# Redesigning an antibody against a Francisella tularensis LysR regulator

Our target is a LysR family transcriptional regulator from Francisella tularensis, or possibly one domain of it: MLYELKLFVAVINYGNLSAAGREFYLSPASISNKINALEEYYQTNLLRRTKRKIVPTKAGEKLYTTAI

We start from this antibody Fv, numbered sequentially along each chain: VH: EVQLQQSGPELVKPGASVKMSCKASGYTFTSFFMHWVKQKPGQGLEWIGYIVPLDGGTKYNEKFKGKATLTSDKSSSTAYMELSSLTSEDSAVYYCARLNHNSYWGQGTLVTVSA VL: DIVMTQSPATLSVTPGDRVSLSCRASQSYDLVVHWYRQKSHESPRLLIKYDDTLASGIPSRFSGSGSGSDFTLSINSVEPEDVGVYYCQNDSDDPYTFGSGTKLEIK

Every structure and outcome here is a computed prediction, with no experiment behind it.

## 1. Light Y29->D

Let's begin in CDR-L1 with light Y29->D, replacing a tyrosine that has no stable contact with the target. Upon this substitution, the complex is predicted to form about as readily. The aspartate makes a salt bridge to target K51, but such exposed charge pairs may earn little in competition with water. The starting design remains our reference.

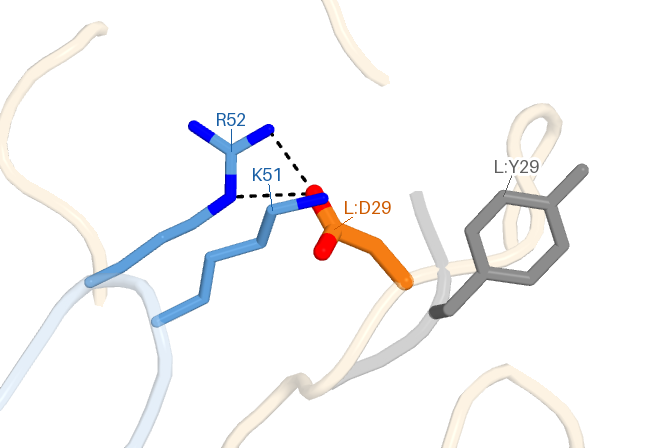
Light Y29->D beside target K51 and R52, with the old side chain gray, the new one orange and target residues blue. Only one of the repeated predictions is pictured each time, with dashes for its possible hydrogen bonds; the text counts only contacts that most of the models share.

## 2. Heavy F32->I and light K49->S

Heavy F32, in CDR-H1, rests against target N13, while light K49, in the framework, pairs with target E61. With heavy F32->I and light K49->S, the mutant's predicted affinity decreases sharply. No reliable pose emerges. Losing the aromatic ring, the charge pair or both could be responsible, and we keep neither substitution.

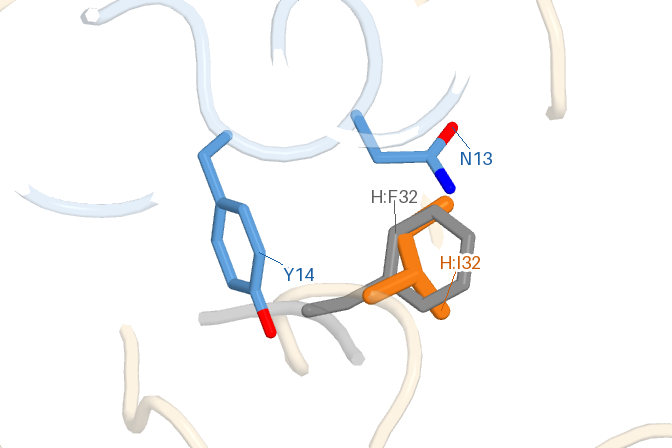
Heavy F32->I with target N13 and Y14.

## 3. Heavy S31->D and heavy F32->W

Now take heavy S31->D and heavy F32->W. The serine only brushes target N13, Y14 and E23, and the phenylalanine lies against N13. What this pair does, basically, is greatly reduce predicted binding. The antibody cannot be placed with confidence. Aspartate might repel target E23, or tryptophan might be too bulky, but we can't separate the two. The reference stands.

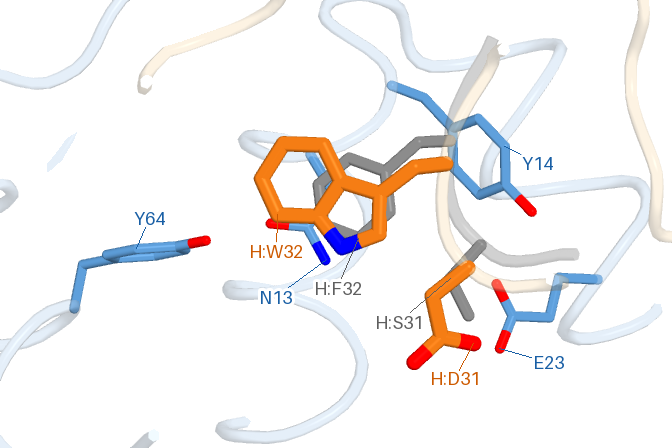
Heavy S31->D and F32->W near target N13, Y14, E23 and Y64.

## 4. Heavy T30->L and light T53->D

Heavy T30 hydrogen-bonds through its backbone to target Y14, and light T53, in CDR-L2, hydrogen-bonds to target K58. If heavy T30->L and light T53->D are introduced, the predicted verdict for binding is impairment. Leucine keeps the backbone bond. Aspartate gains a salt bridge to target K58 but sits close to target E61, so repulsion between the acids is a plausible cost. We drop both.

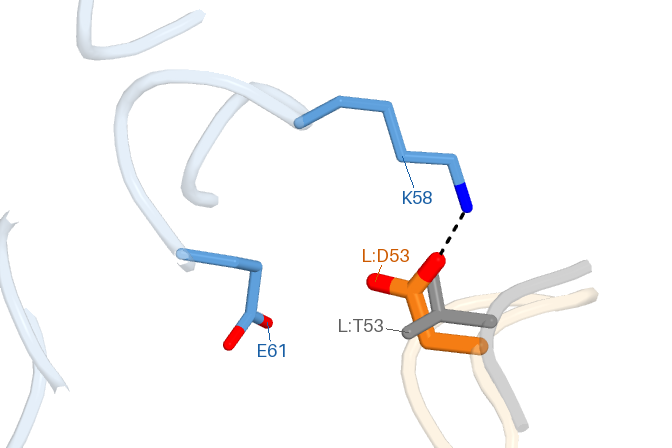
Light T53->D with target K58 and E61.

## 5. Heavy S31->I

Here is heavy S31->I by itself, at the serine that grazes target N13, Y14 and E23. The binder with this substitution is predicted to underperform the reference by a wide margin, with no trustworthy pose. So a faint contact doesn't mean a position is free to change. I'd infer that this spot needs something small and uncharged, which also fits the aspartate mutant. Serine stays.

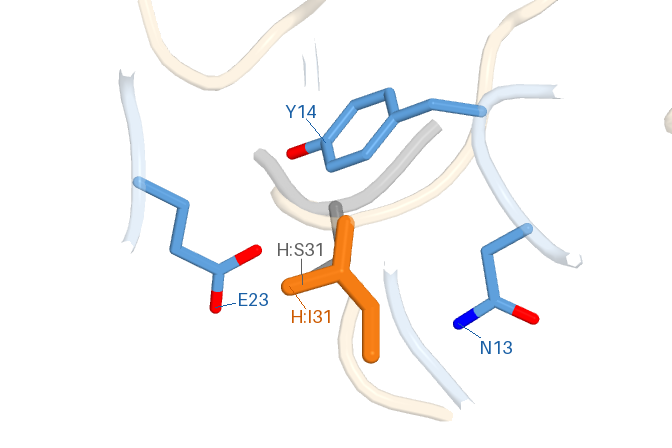
Heavy S31->I near target N13, Y14 and E23.

## 6. Heavy F33->Q and light D52->E

Heavy F33 packs against target Y14 and A19, and light D52 forms a salt bridge with target K58. Upon heavy F33->Q and light D52->E, the modelled complex forms less readily.

Glutamine hydrogen-bonds to the backbone of target Y14, while heavy N100 loses its hold on that residue. The longer glutamate merely leans on target K58, and light T53 loses its bond there. Giving up aromatic packing may be the cost, though both sites are disturbed. Neither substitution is kept.

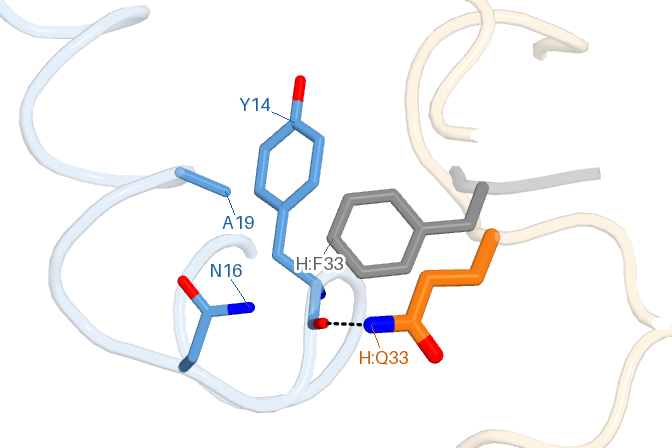
Heavy F33->Q with target Y14, N16 and A19.

## 7. Light D91->N

In CDR-L3, light D91 lies against target K53 and forms a salt bridge with it. Light D91->N removes the charge while preserving the shape. This mutant's predicted affinity for the target increases.

Asparagine hydrogen-bonds to target K53 through both backbone and side chain. Farther away, heavy S31 gains a hydrogen bond to target E23, while light D51 and D52 lose their salt bridges to target R48 and K58. A neutral amide may suit this site because it is cheaper to pull out of water than a carboxylate. This becomes the reference.

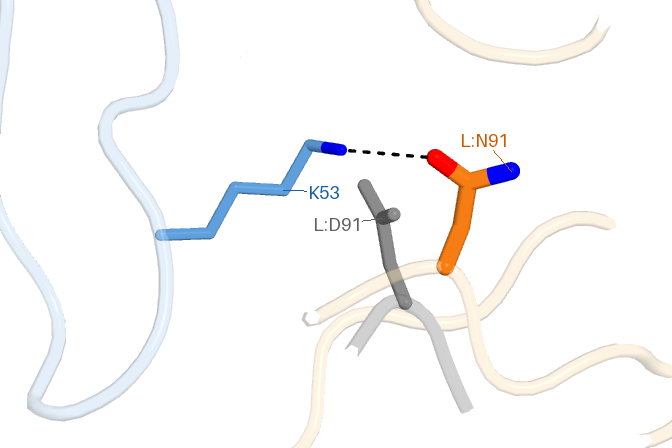
Light D91->N with target K53.

## 8. Heavy D55->M and light Y29->Q

Heavy D55, in CDR-H2, pairs with target R22, and light Y29 now just skims target R52. What heavy D55->M and light Y29->Q do, basically, is reduce predicted binding. Methionine finds no lasting contact, and glutamine only grazes target K51 and R52. The lost salt bridge is my suspect, although it isn't tested alone. We discard the pair.

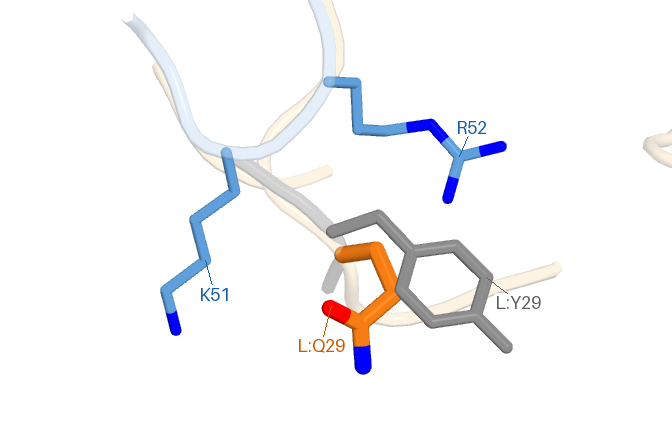
Light Y29->Q near target K51 and R52.

## 9. Light S92->E

Light S92, in CDR-L3, sits against target R52. If light S92->E is introduced, the predicted verdict is essentially no change. Glutamate packs against target K53 without forming a salt bridge, and light N91 loses its side-chain bond to that lysine. Light D52 picks up target R48, so gains and losses may cancel. The reference is unchanged.

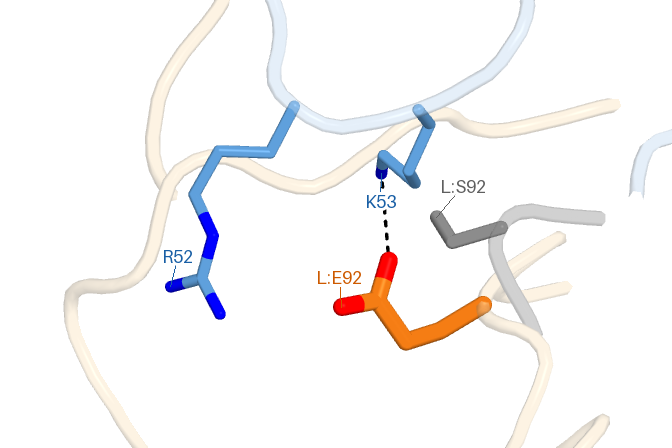
Light S92->E with target R52 and K53.

## 10. Heavy N102->D and light Y29->D

Light Y29->D returns, this time with heavy N102->D in CDR-H3. The tyrosine hardly reaches target R52, and the asparagine hardly reaches target Y64. The binder with both substitutions is predicted to outbind the reference.

Light D29 now forms salt bridges with target K51 and R52, a sensible match for this basic loop. Heavy D102 remains marginal, but its neighbor H101 gains a hydrogen bond to target E61, and light D52 recovers target K58. Since light Y29->D alone was neutral in the starting design, we can't give it sole credit. Both enter the reference.

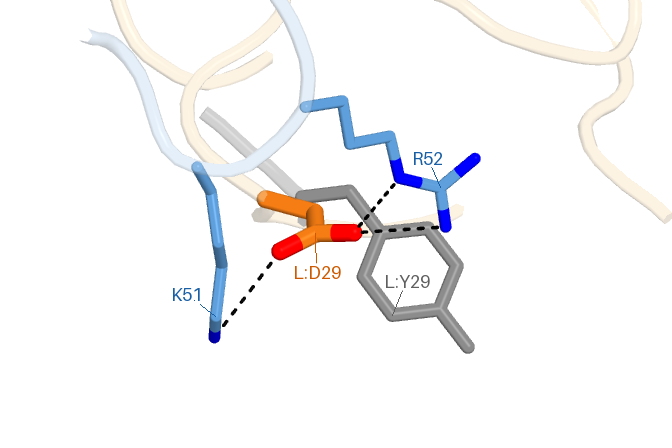
Light Y29->D with target K51 and R52.

## 11. Heavy F32->I and heavy D55->G

Heavy F32 still rests on target N13, and heavy D55 still pairs with target R22. Upon heavy F32->I and heavy D55->G, the complex is predicted to form much less readily. Isoleucine keeps touching target N13, but glycine offers R22 nothing. Heavy S31 and H101 also lose their bonds to target E23 and E61, suggesting a wider loosening that either substitution could cause. We keep neither.

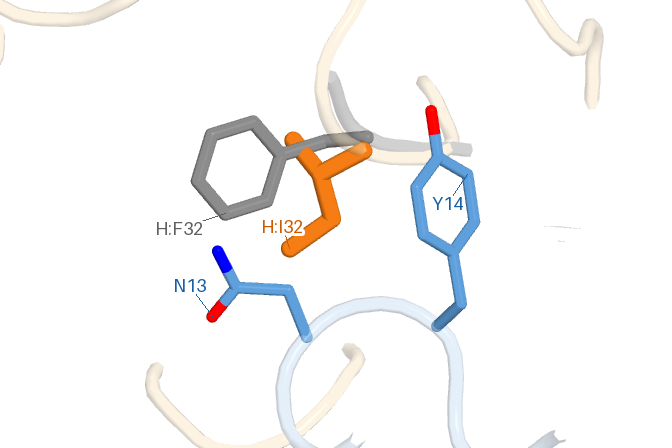
Heavy F32->I beside target N13 and Y14.

## 12. Heavy L54->F and heavy G57->P

In CDR-H2, heavy L54 packs against target R22 and E23, while heavy G57 makes no persistent contact. With heavy L54->F and G57->P, the mutant's computed affinity increases.

Phenylalanine covers the same helical residues, proline just reaches target R22, and heavy D55 adds packing against that arginine. A flat ring may fit those long side chains well, and proline may stiffen the loop. We can't divide the credit, and the pair joins the reference.

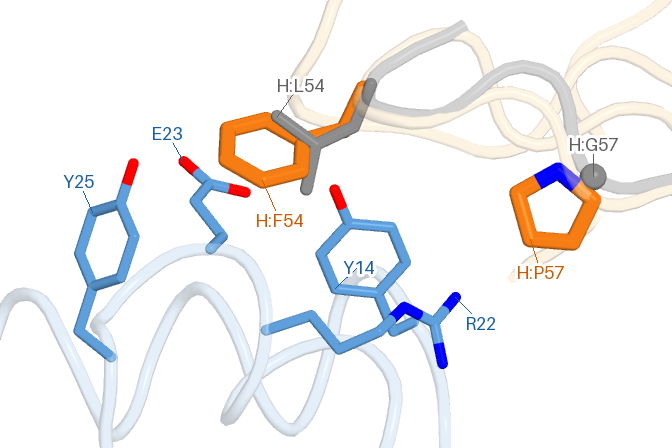
Heavy L54->F and G57->P near target Y14, R22, E23 and Y25.

## 13. Heavy F33->W and heavy D55->I

Heavy F33 contacts target Y14 and A19, and heavy D55 both lies against target R22 and pairs with its charge. What heavy F33->W and D55->I do, basically, is cut predicted binding severely.

Tryptophan keeps target Y14 but loses A19. Isoleucine touches target A19 and R22, without a salt bridge. Heavy T30 and F54 lose their contacts with target Y14 and R22, respectively, and a new salt bridge from light D93 to target R52 doesn't compensate. Crowding and the missing charge may both matter. The reference holds.

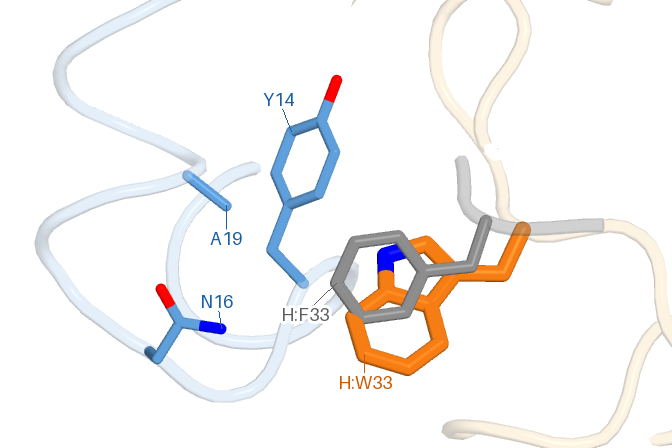
Heavy F33->W with target Y14, N16 and A19.

## 14. Light D52->S

Light D52, in CDR-L2, has a salt bridge to target K58. If light D52->S is introduced, the expected verdict for binding is little or no change. Yet serine makes no steady contact, and light T53 also lets go of the lysine. These interactions seem dispensable, which points toward heavy F33->Q as the problem in mutant 6. We stay with the reference.

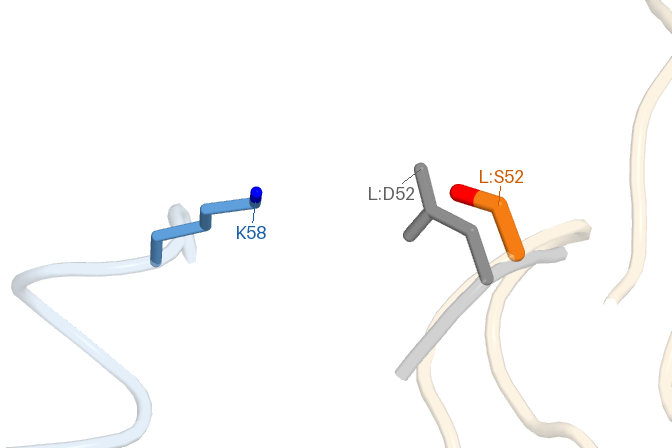
Light D52->S near target K58.

## 15. Heavy F54->S and heavy N100->D

Heavy F54 covers target R22 and E23, while heavy N100, in CDR-H3, now only brushes target N13, Y14 and K53. The binder with heavy F54->S and N100->D is predicted to roughly match the reference. Serine gives up the packing, and aspartate gains a salt bridge to target K53. Perhaps these offset each other, or perhaps the ring contributes little. Neither is carried forward.

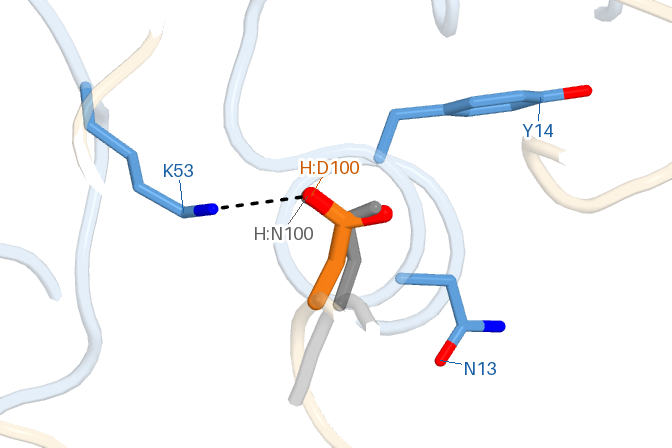
Heavy N100->D with target N13, Y14 and K53.

## 16. Light N91->Q

Light N91 holds target K53 through backbone and side-chain hydrogen bonds. Upon light N91->Q, the modelled complex forms about as readily. The longer amide keeps only the backbone bond, while heavy N100 gains packing against target Y14. That suggests neutrality and backbone placement matter more here than the side-chain bond. Asparagine stays.

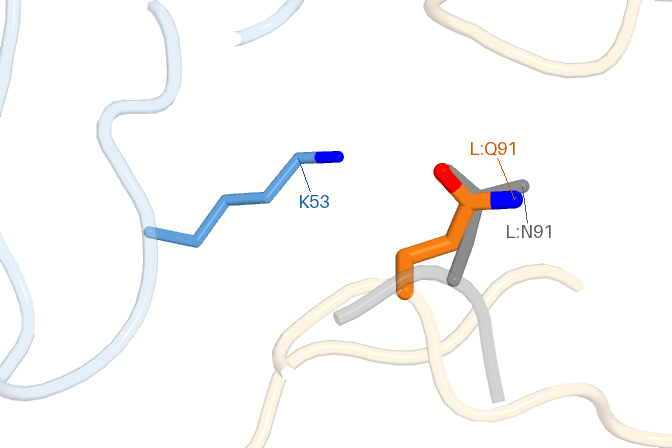
Light N91->Q with target K53.

## What this target wants

Our best design is mutant 12, carrying heavy L54->F, G57->P and N102->D with light Y29->D and D91->N. It has a confidently modelled interface and is predicted to bind far better than the starting antibody.

Here is its sequence: VH: EVQLQQSGPELVKPGASVKMSCKASGYTFTSFFMHWVKQKPGQGLEWIGYIVPFDGPTKYNEKFKGKATLTSDKSSSTAYMELSSLTSEDSAVYYCARLNHDSYWGQGTLVTVSA VL: DIVMTQSPATLSVTPGDRVSLSCRASQSDDLVVHWYRQKSHESPRLLIKYDDTLASGIPSRFSGSGSGSDFTLSINSVEPEDVGVYYCQNNSDDPYTFGSGTKLEIK

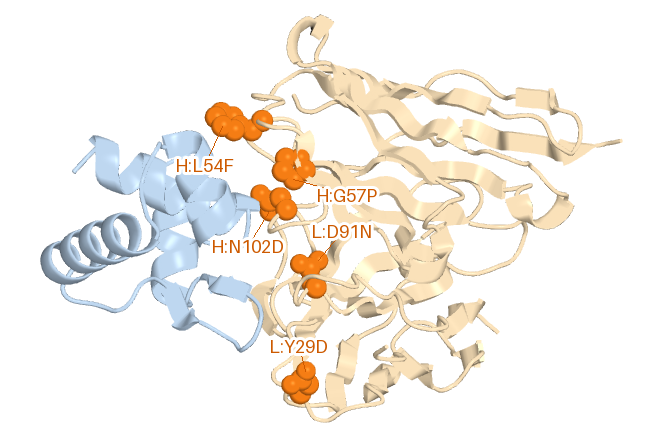
The whole final complex, with the target pale blue, the binder pale orange and side chains that differ from the start as orange spheres.

Against target N13, Y14, A19 and E23, the predictions favor a small serine at heavy 31 and phenylalanines at heavy 32 and 33. At target R22, they favor aspartate at heavy 55. Every mutant that replaces heavy F32, F33 or D55 fares worse, though always with a second substitution present. Nearby, heavy F54 and P57 are favored as a pair, without the ring being shown to be essential.

On the light chain, the predictions favor a neutral amide at 91 for target K53, and aspartate at 29 for target K51 and R52, in company with heavy D102. Heavy H101 against target I12 and Y64, and light V32 and Y50 against target V55, supply further packing, though we never vary them.

The things to avoid appear to be extra bulk in CDR-H1, loss of the acid facing target R22, and a new acid beside target E61. And don't simply collect salt bridges: this target has many basic residues, but predicted binding depends on where each charge sits and what it displaces.